How does a small protein grip a surface crowded with carboxylates, where aromatic rings and exposed backbone also need partners? That is the problem posed by this site on an SMI1 / KNR4 family protein from Neisseriaceae. All structures and outcomes here are computed, with binding predicted from a model's score for the interface rather than measured.

The target sequence: MDLIERIRRFFAENEIGETAGTPDTPQDVADIGQMLNLRPNPLYQKIISEFGPCYLGLELYARHRPDDGVIIQTQWFRQAAQDAGLSGYEHFLAIADNGSGDKILLGADSNELFLFAHDSGEILPLAQEYGCAGTLDGLIGEYLEEEENRNGKEDKDAQAV

The starting 84-residue minibinder: LIRRVVHEIKFFLKGKRTTYSEGVNQLQYLIKILENSKKYRKQYNELKNYKEYIEANKILSDEEKVEEIKEFLRKFLEEAEKLA

Here is the predicted structure of the unmutated complex.
Amino acid sequence: MDLIERIRRFFAENEIGETAGTPDTPQDVADIGQMLNLRPNPLYQKIISEFGPCYLGLELYARHRPDDGVIIQTQWFRQAAQDAGLSGYEHFLAIADNGSGDKILLGADSNELFLFAHDSGEILPLAQEYGCAGTLDGLIGEYLEEEENRNGKEDKDAQAV
Amino acid sequence: LIRRVVHEIKFFLKGKRTTYSEGVNQLQYLIKILENSKKYRKQYNELKNYKEYIEANKILSDEEKVEEIKEFLRKFLEEAEKLA
Repeated sequence: MDLIERIRRFFAENEIGETAGTPDTPQDVADIGQMLNLRPNPLYQKIISEFGPCYLGLELYARHRPDDGVIIQTQWFRQAAQDAGLSGYEHFLAIADNGSGDKILLGADSNELFLFAHDSGEILPLAQEYGCAGTLDGLIGEYLEEEENRNGKEDKDAQAV
Repeated sequence: LIRRVVHEIKFFLKGKRTTYSEGVNQLQYLIKILENSKKYRKQYNELKNYKEYIEANKILSDEEKVEEIKEFLRKFLEEAEKLA
């Protein structure tokens, strides 16, 4: 099943937990690349275009929400990376926060996720830091599987048989 | 909301390079997730009271505090899983 269709079904059928946000408009999505002078990741664009700001194992920034949106958060990241003396970071979007103050980064050419560890000023593969699926699609897939197992529809149906 | 809290705690506990400030930020983020919930008011209050306690503690070092936060979150997660 296509990942976007799986997310769509999850939000439509999930009675407990997270729901989709308001979709970003085509202009909202265009603004991201234009104002940051980069090409946004194609999977990320699809997600915010249909589901807007939403939680899929990470709280995704969309154009304006949460926390003023992905443009503001990426500009914060760029300033922090510059202050840390890094180079080669301008292609990253800061698409989420790890809940602890670090940004989760995504470039256009790969779904690989990176972490900006703001205390140390380093950009590190997310999988290295957390031992998780290290891609956007992998991380979302792990979350969806966990939530589908918890929903208990299959367990409740099995118990009723 | 509690399932988001469960997922976020699990993810936080996998982190290899956790500092005290990151632990405090995590507590604040979990509090934010639950702040408008009537259903999980008990869990919200537990998080809030613990954050106040650990921030007010002047005996433990930062390194000792981060380990206390992790232990609190492991116990909190155990109970939160039952609600998820």

Each variant makes swaps in the binder and is compared with the baseline, the best design so far.

What does E8Y+K16N do, given that binder Glu8 hydrogen-bonds to target Tyr55 and loop residue Lys16 holds the target backbone at Gln128 and Glu129? It brings a large predicted loss, and no reliable pose emerges. An aromatic ring may crowd Tyr55, but neither swap is isolated.

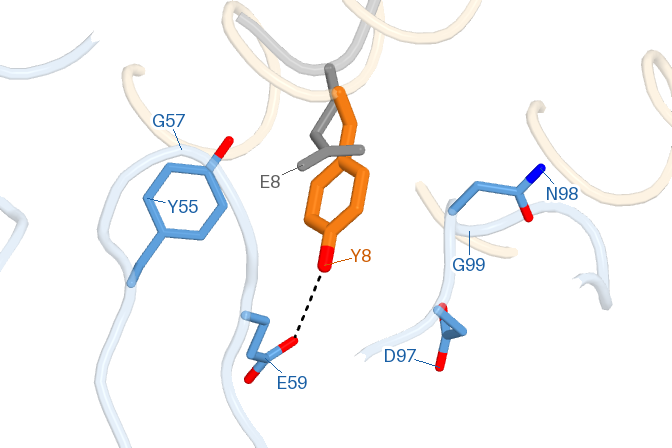
E8Y is shown near target Tyr55 and Asn98, with the old side chain gray, the new one orange and target residues blue. Here and below, any dashes link polar atoms that lie close in one sampled model; the description keeps to bonds found in a majority of the models.

In the binder's first helix, Arg4 forms salt bridges with target Glu18 and Glu59, while Val6 grazes target Arg150. How does R4K+V6I fare? It scores about level with the baseline and is not kept. Lys4 still pairs with Glu59 and rests against target Glu18 and Tyr55, suggesting that another long cation can do much of arginine's work. Ile6 stays peripheral.

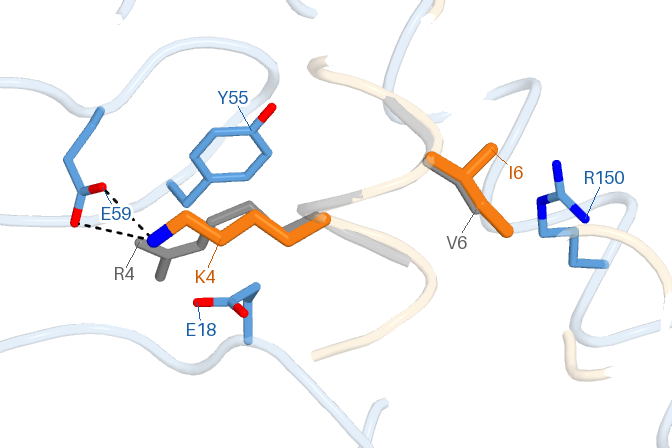
R4K+V6I is shown with target Glu18, Tyr55, Glu59 and Arg150.

What of R4V+F12Y+K16R, which alters the binder's salt-bridging Arg4, its backbone-binding Lys16, and Phe12, which brushes target Ser100? The variant is inferior by the score. Val4 touches target Tyr55 but cannot pair with the acids, and Arg16 loses the bond to target Gln128, while Tyr12 remains marginal. The missing polar contacts are a plausible cause.

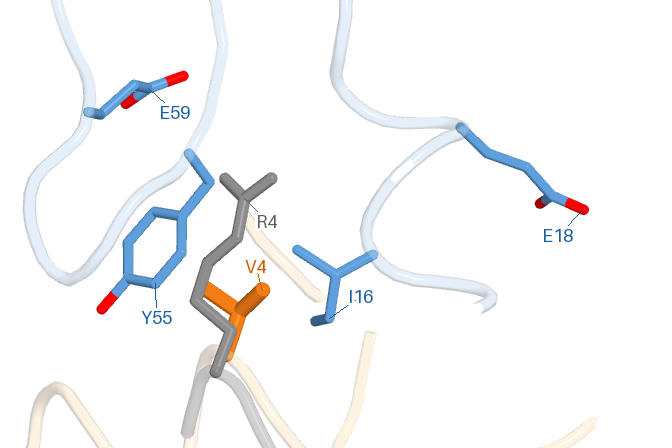
R4V is shown with target Glu18, Tyr55 and Glu59.

Binder Arg17 pairs with target Glu122, Tyr29 in the second helix hydrogen-bonds to target Glu59, and Val6 lies at the rim. What follows from V6I+R17K+Y29K? It is computed to be strongly unfavorable. With no dependable pose, the contacts cannot explain which swap, or which combination, is responsible.

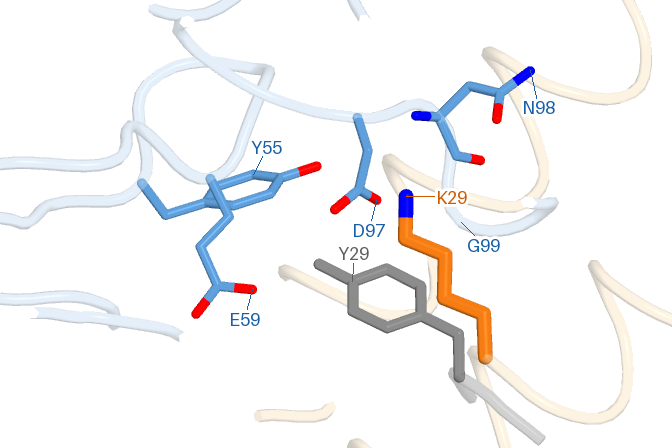
Y29K is shown near target Glu59 and Gly99.

How does E8D+Y29M compare, when binder Glu8 bonds to target Tyr55 and binder Tyr29 to target Glu59? It scores below the baseline. Asp8 keeps its bond, whereas Met29 lies against target Gly99 without bonding to Glu59. That loss may contribute, as may the shorter reach of aspartate.

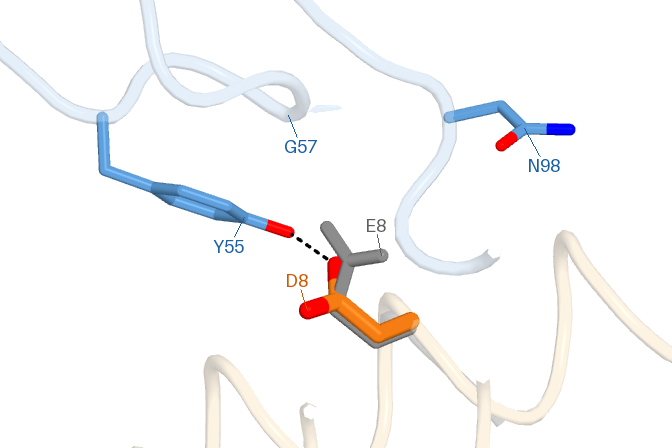
E8D is shown with target Tyr55, Gly57 and Asn98.

Binder Lys10, in the first helix, pairs with target Glu146 close to target Arg150. What happens in E8K+K10R, which also replaces the glutamate bonded to target Tyr55? The pair is expected to hurt. Lys8 touches Tyr55 without a hydrogen bond, and Arg10 loses the salt bridge while staying near Arg150. Attraction seems to be given up with no relief from repulsion.

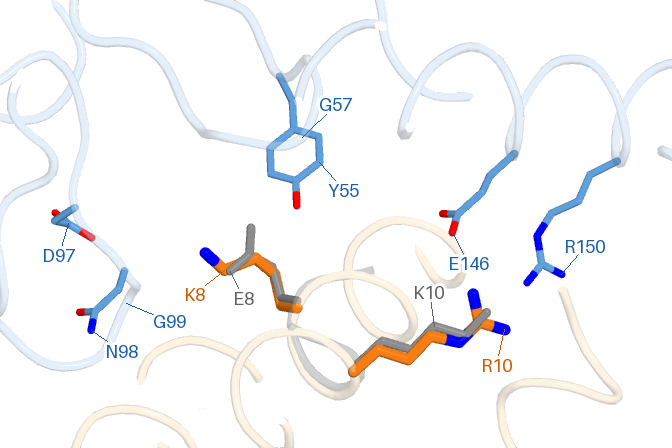
E8K+K10R is shown with target Tyr55, Glu146 and Arg150.

In the binder's second helix, Glu22 rests on target Ser100 near Asp102 and Asp119, and Tyr29 bonds to target Glu59. Where does E22D+Y29Q land? The result is a predicted loss. Asp22 adds a bond from its backbone to Ser100 but remains an acid among acids, and Gln29 hardly reaches Glu59. The variant probably weakens one contact while leaving the repulsion in place.

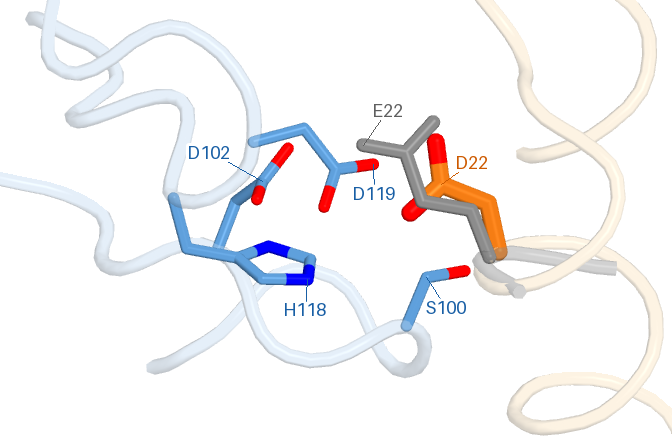
E22D is shown with target Ser100, Asp102 and Asp119.

What about L1M+G15A+Y29K, where binder Leu1 has no lasting contact, loop residue Gly15 skims target Glu129 and Tyr130, and Tyr29 bonds to target Glu59? The score is essentially unchanged, so the baseline stays. Ala15 settles against Tyr130, Lys29 loses the Glu59 bond, and Met1 remains free. New packing may offset the polar contacts lost here and elsewhere; in this setting, at least, Tyr29 is replaceable.

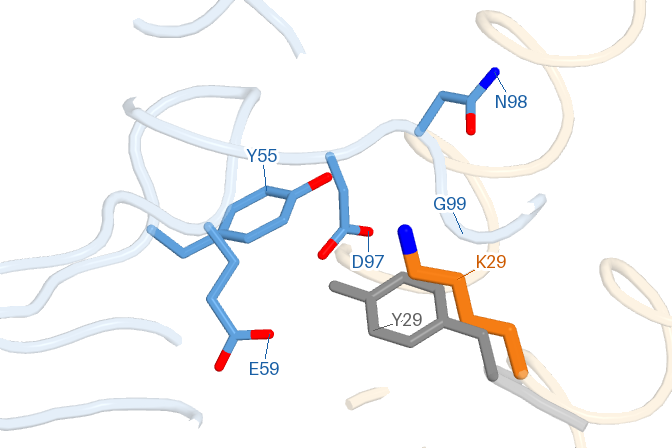
Y29K is shown with target Tyr55, Glu59 and Gly99.

Along the first helix, binder Arg3 pairs with target Glu147 and bonds to Asn151, Phe11 nestles among target Leu126, Tyr130 and Cys132, and Lys14 leans on Tyr130. How does R3E+F11Y+K14R score? It falls far below the baseline. Glu3 loses the salt bridge and hydrogen bond, Tyr11 trades Leu126 for target Leu139, and Arg14 finds target backbone. Charge reversal beside Glu147 is a likely cost, though a hydroxyl in the hydrophobic patch could also matter.

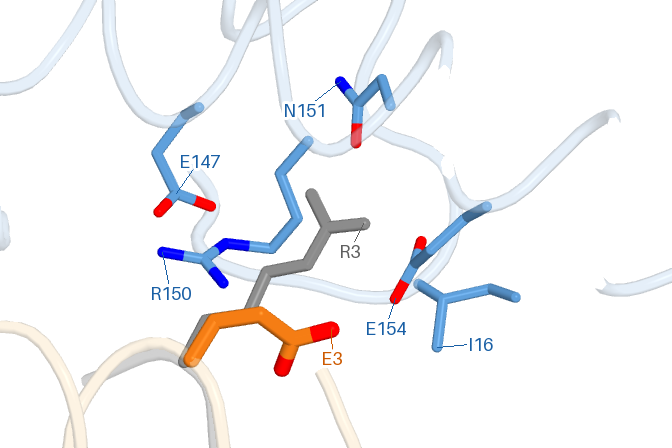
R3E is shown with target Glu147, Arg150, Asn151 and Glu154.

What does R4N+F11V+N25T do to a binder whose Arg4 pairs with target acids, whose Phe11 occupies that patch, and whose Asn25 bonds to the backbone of target Ser100? It is expected to hurt badly, and the model cannot place it with confidence. Lost charge and lost hydrophobic bulk are both reasonable suspects.

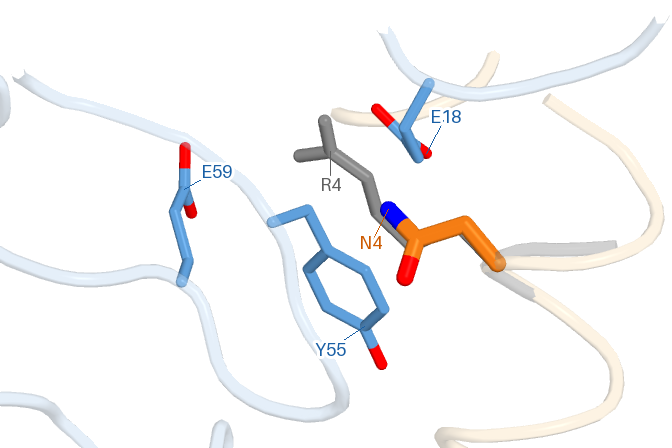
R4N is shown near target Glu18, Tyr55 and Glu59, with the variant laid onto the earlier design's pose.

Binder Arg3 pairs with target Glu147, and Arg4 with target Glu18 and Glu59. What comes of R3Y+R4Y? The variant is far inferior by the score, and its pose is uncertain. Tyrosine supplies bulk and a hydroxyl, but these acids presumably call for positive charge.

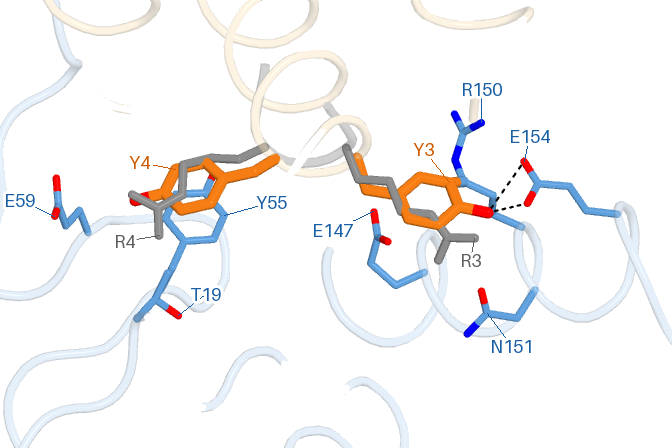
R3Y+R4Y is shown with target Tyr55, Glu59, Glu147 and Arg150.

How does F11Y+F12P+K16G fare, with binder Phe11 in the hydrophobic patch, Phe12 just reaching target Ser100, and Lys16 holding target backbone? The predicted loss is large, with no trustworthy pose to inspect. Proline can break a helix and glycine can loosen a loop, so the binder's own shape may suffer along with its packing.

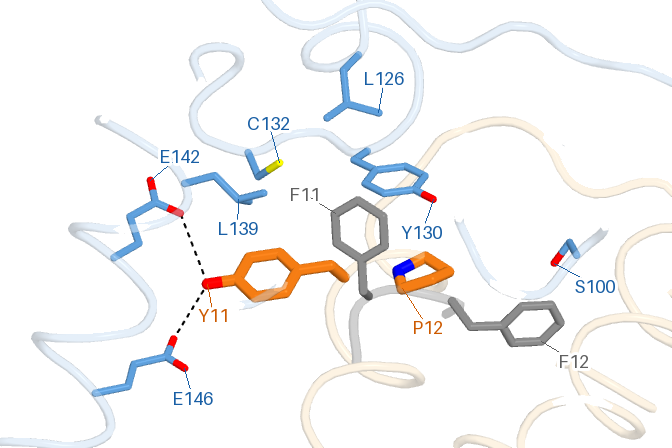
F11Y+F12P is shown with target Ser100, Leu126, Tyr130 and Cys132.

Binder Arg4 and Lys10 form salt bridges with target acids, while Glu8 bonds to target Tyr55. What is the effect of R4F+E8T+K10R? It is computed to be highly unfavorable and yields no convincing pose. The swaps cannot be separated, but the result matches the other variants that remove the charge at position 4.

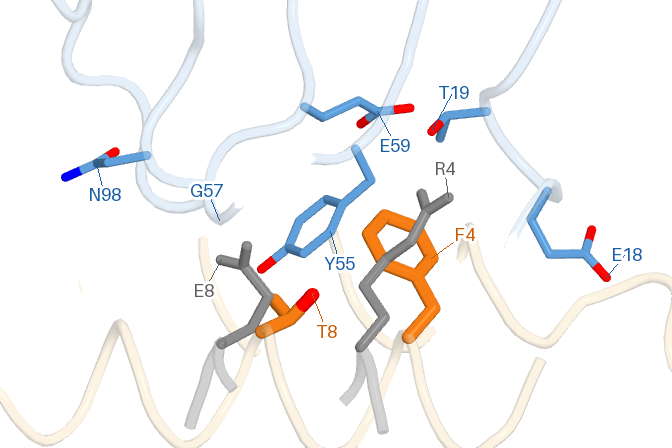
R4F+E8T is shown with target Glu18, Tyr55 and Glu59.

Where does E8Q+G15A+N49D land, given that binder Glu8 bonds to target Tyr55, Gly15 skims target Tyr130, and Asn49 in the third helix has no steady target contact? It scores above the baseline and replaces it. Gln8 keeps the Tyr55 bond, Ala15 presses against Tyr130, and Asp49 stays out of contact. Shedding a negative charge at an acidic surface may help, as may the added packing.

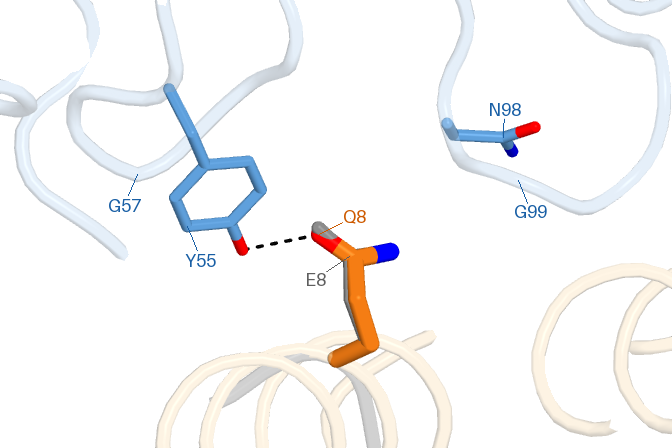
E8Q is shown with target Tyr55, Gly57, Asn98 and Gly99.

Binder Gln8 and Ala15 now meet target Tyr55 and Tyr130, while Glu22 sits near target Asp102 and Asp119. What does Q8E+A15G+E22N give? It gives a predicted gain and becomes the baseline, with N49D retained. Glu8 still bonds to Tyr55 and Gly15 gives up the packing, while Asn22 hydrogen-bonds to target Asp102 and the Ser100 backbone. Turning repulsion into a hydrogen bond is an appealing explanation, although E22N is never tested alone.

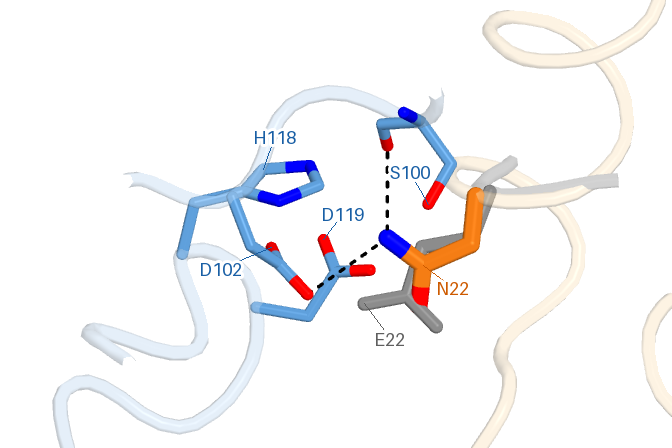
E22N is shown with target Ser100, Asp102, His118 and Asp119.

In this baseline, binder Ser21 hydrogen-bonds to target His118, Thr18 grazes target Glu129, and Gln26 lightly meets the target loop from Asn98 to Ser100. How does T18S+S21G+Q26V compare? It is inferior by the score and is dropped. Gly21 loses the His118 bond, Ser18 makes no lasting contact, and Val26 stays marginal. The lost bond, or a second helix made less stable by glycine and valine, could account for this.

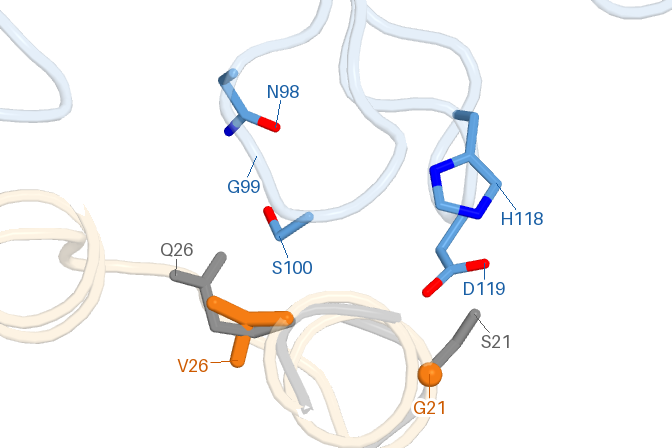
S21G+Q26V is shown with target Asn98, Gly99, Ser100 and His118.

What follows from E8Q+R17K, when binder Glu8 bonds to target Tyr55 and loop residue Arg17 pairs with target Glu122 while lying against Glu129? The variant is superior by the score and is carried forward. Gln8 keeps Tyr55 and adds a bond to the backbone of target Asn98, and binder Gln26 now bonds to target Gly99 and Ser100. Lys17 retains only its backbone bond to Glu129. An amide can donate a hydrogen bond where a carboxylate cannot, which may explain the gain, though the two swaps are not separated.

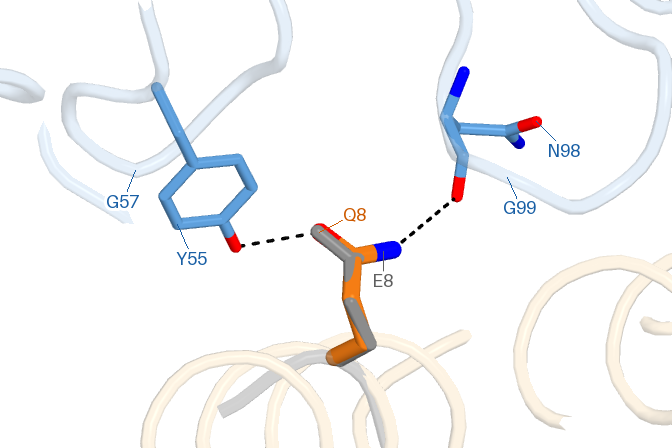
E8Q is shown beside target Tyr55, Asn98 and Gly99.

The best design overall carries E8Q+R17K+E22N+N49D. It scores far above the start, and its interface is predicted with confidence.

Its sequence: LIRRVVHQIKFFLKGKKTTYSNGVNQLQYLIKILENSKKYRKQYNELKDYKEYIEANKILSDEEKVEEIKEFLRKFLEEAEKLA

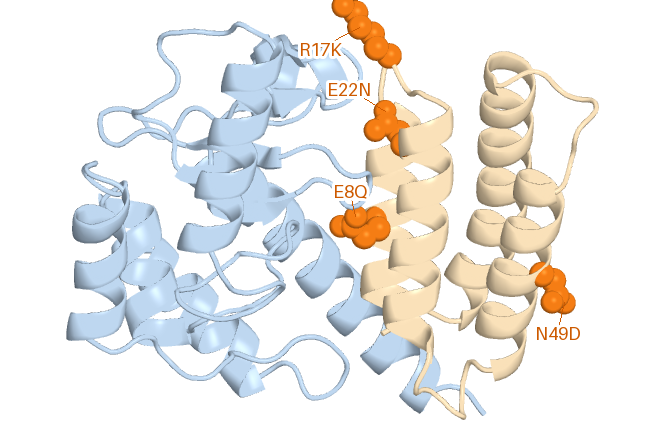
The whole final complex is shown with the target pale blue, the binder pale orange and the side chains that differ from the start as orange spheres.

What, then, does this target want from a binder? The predictions favor a first helix that presents long cations to the target's acids: Arg3 to Glu147 and Glu154, arginine or lysine at position 4 to Glu18 and Glu59, and Lys10 to Glu146. Binder Phe11 supplies the hydrophobic contact with target Leu126, Tyr130 and Cys132, and Lys16 holds the target backbone at Gln128 and Glu129.

Around the target loop from Asn98 to Asp102, the predictions favor neutral amides, as in binder Gln8, Asn22, Asn25 and Gln26. Binder Ser21 and Tyr29 add hydrogen bonds to target His118 and Glu59, although the tyrosine can be replaced in one combination without a predicted loss.

The lower-scoring variants suggest avoiding uncharged or acidic residues at binder positions 3 and 4, an acid at 22, a smaller or more polar residue at 11, and helix breakers along the binding face. Because every variant combines swaps, these preferences remain inferences from predictions.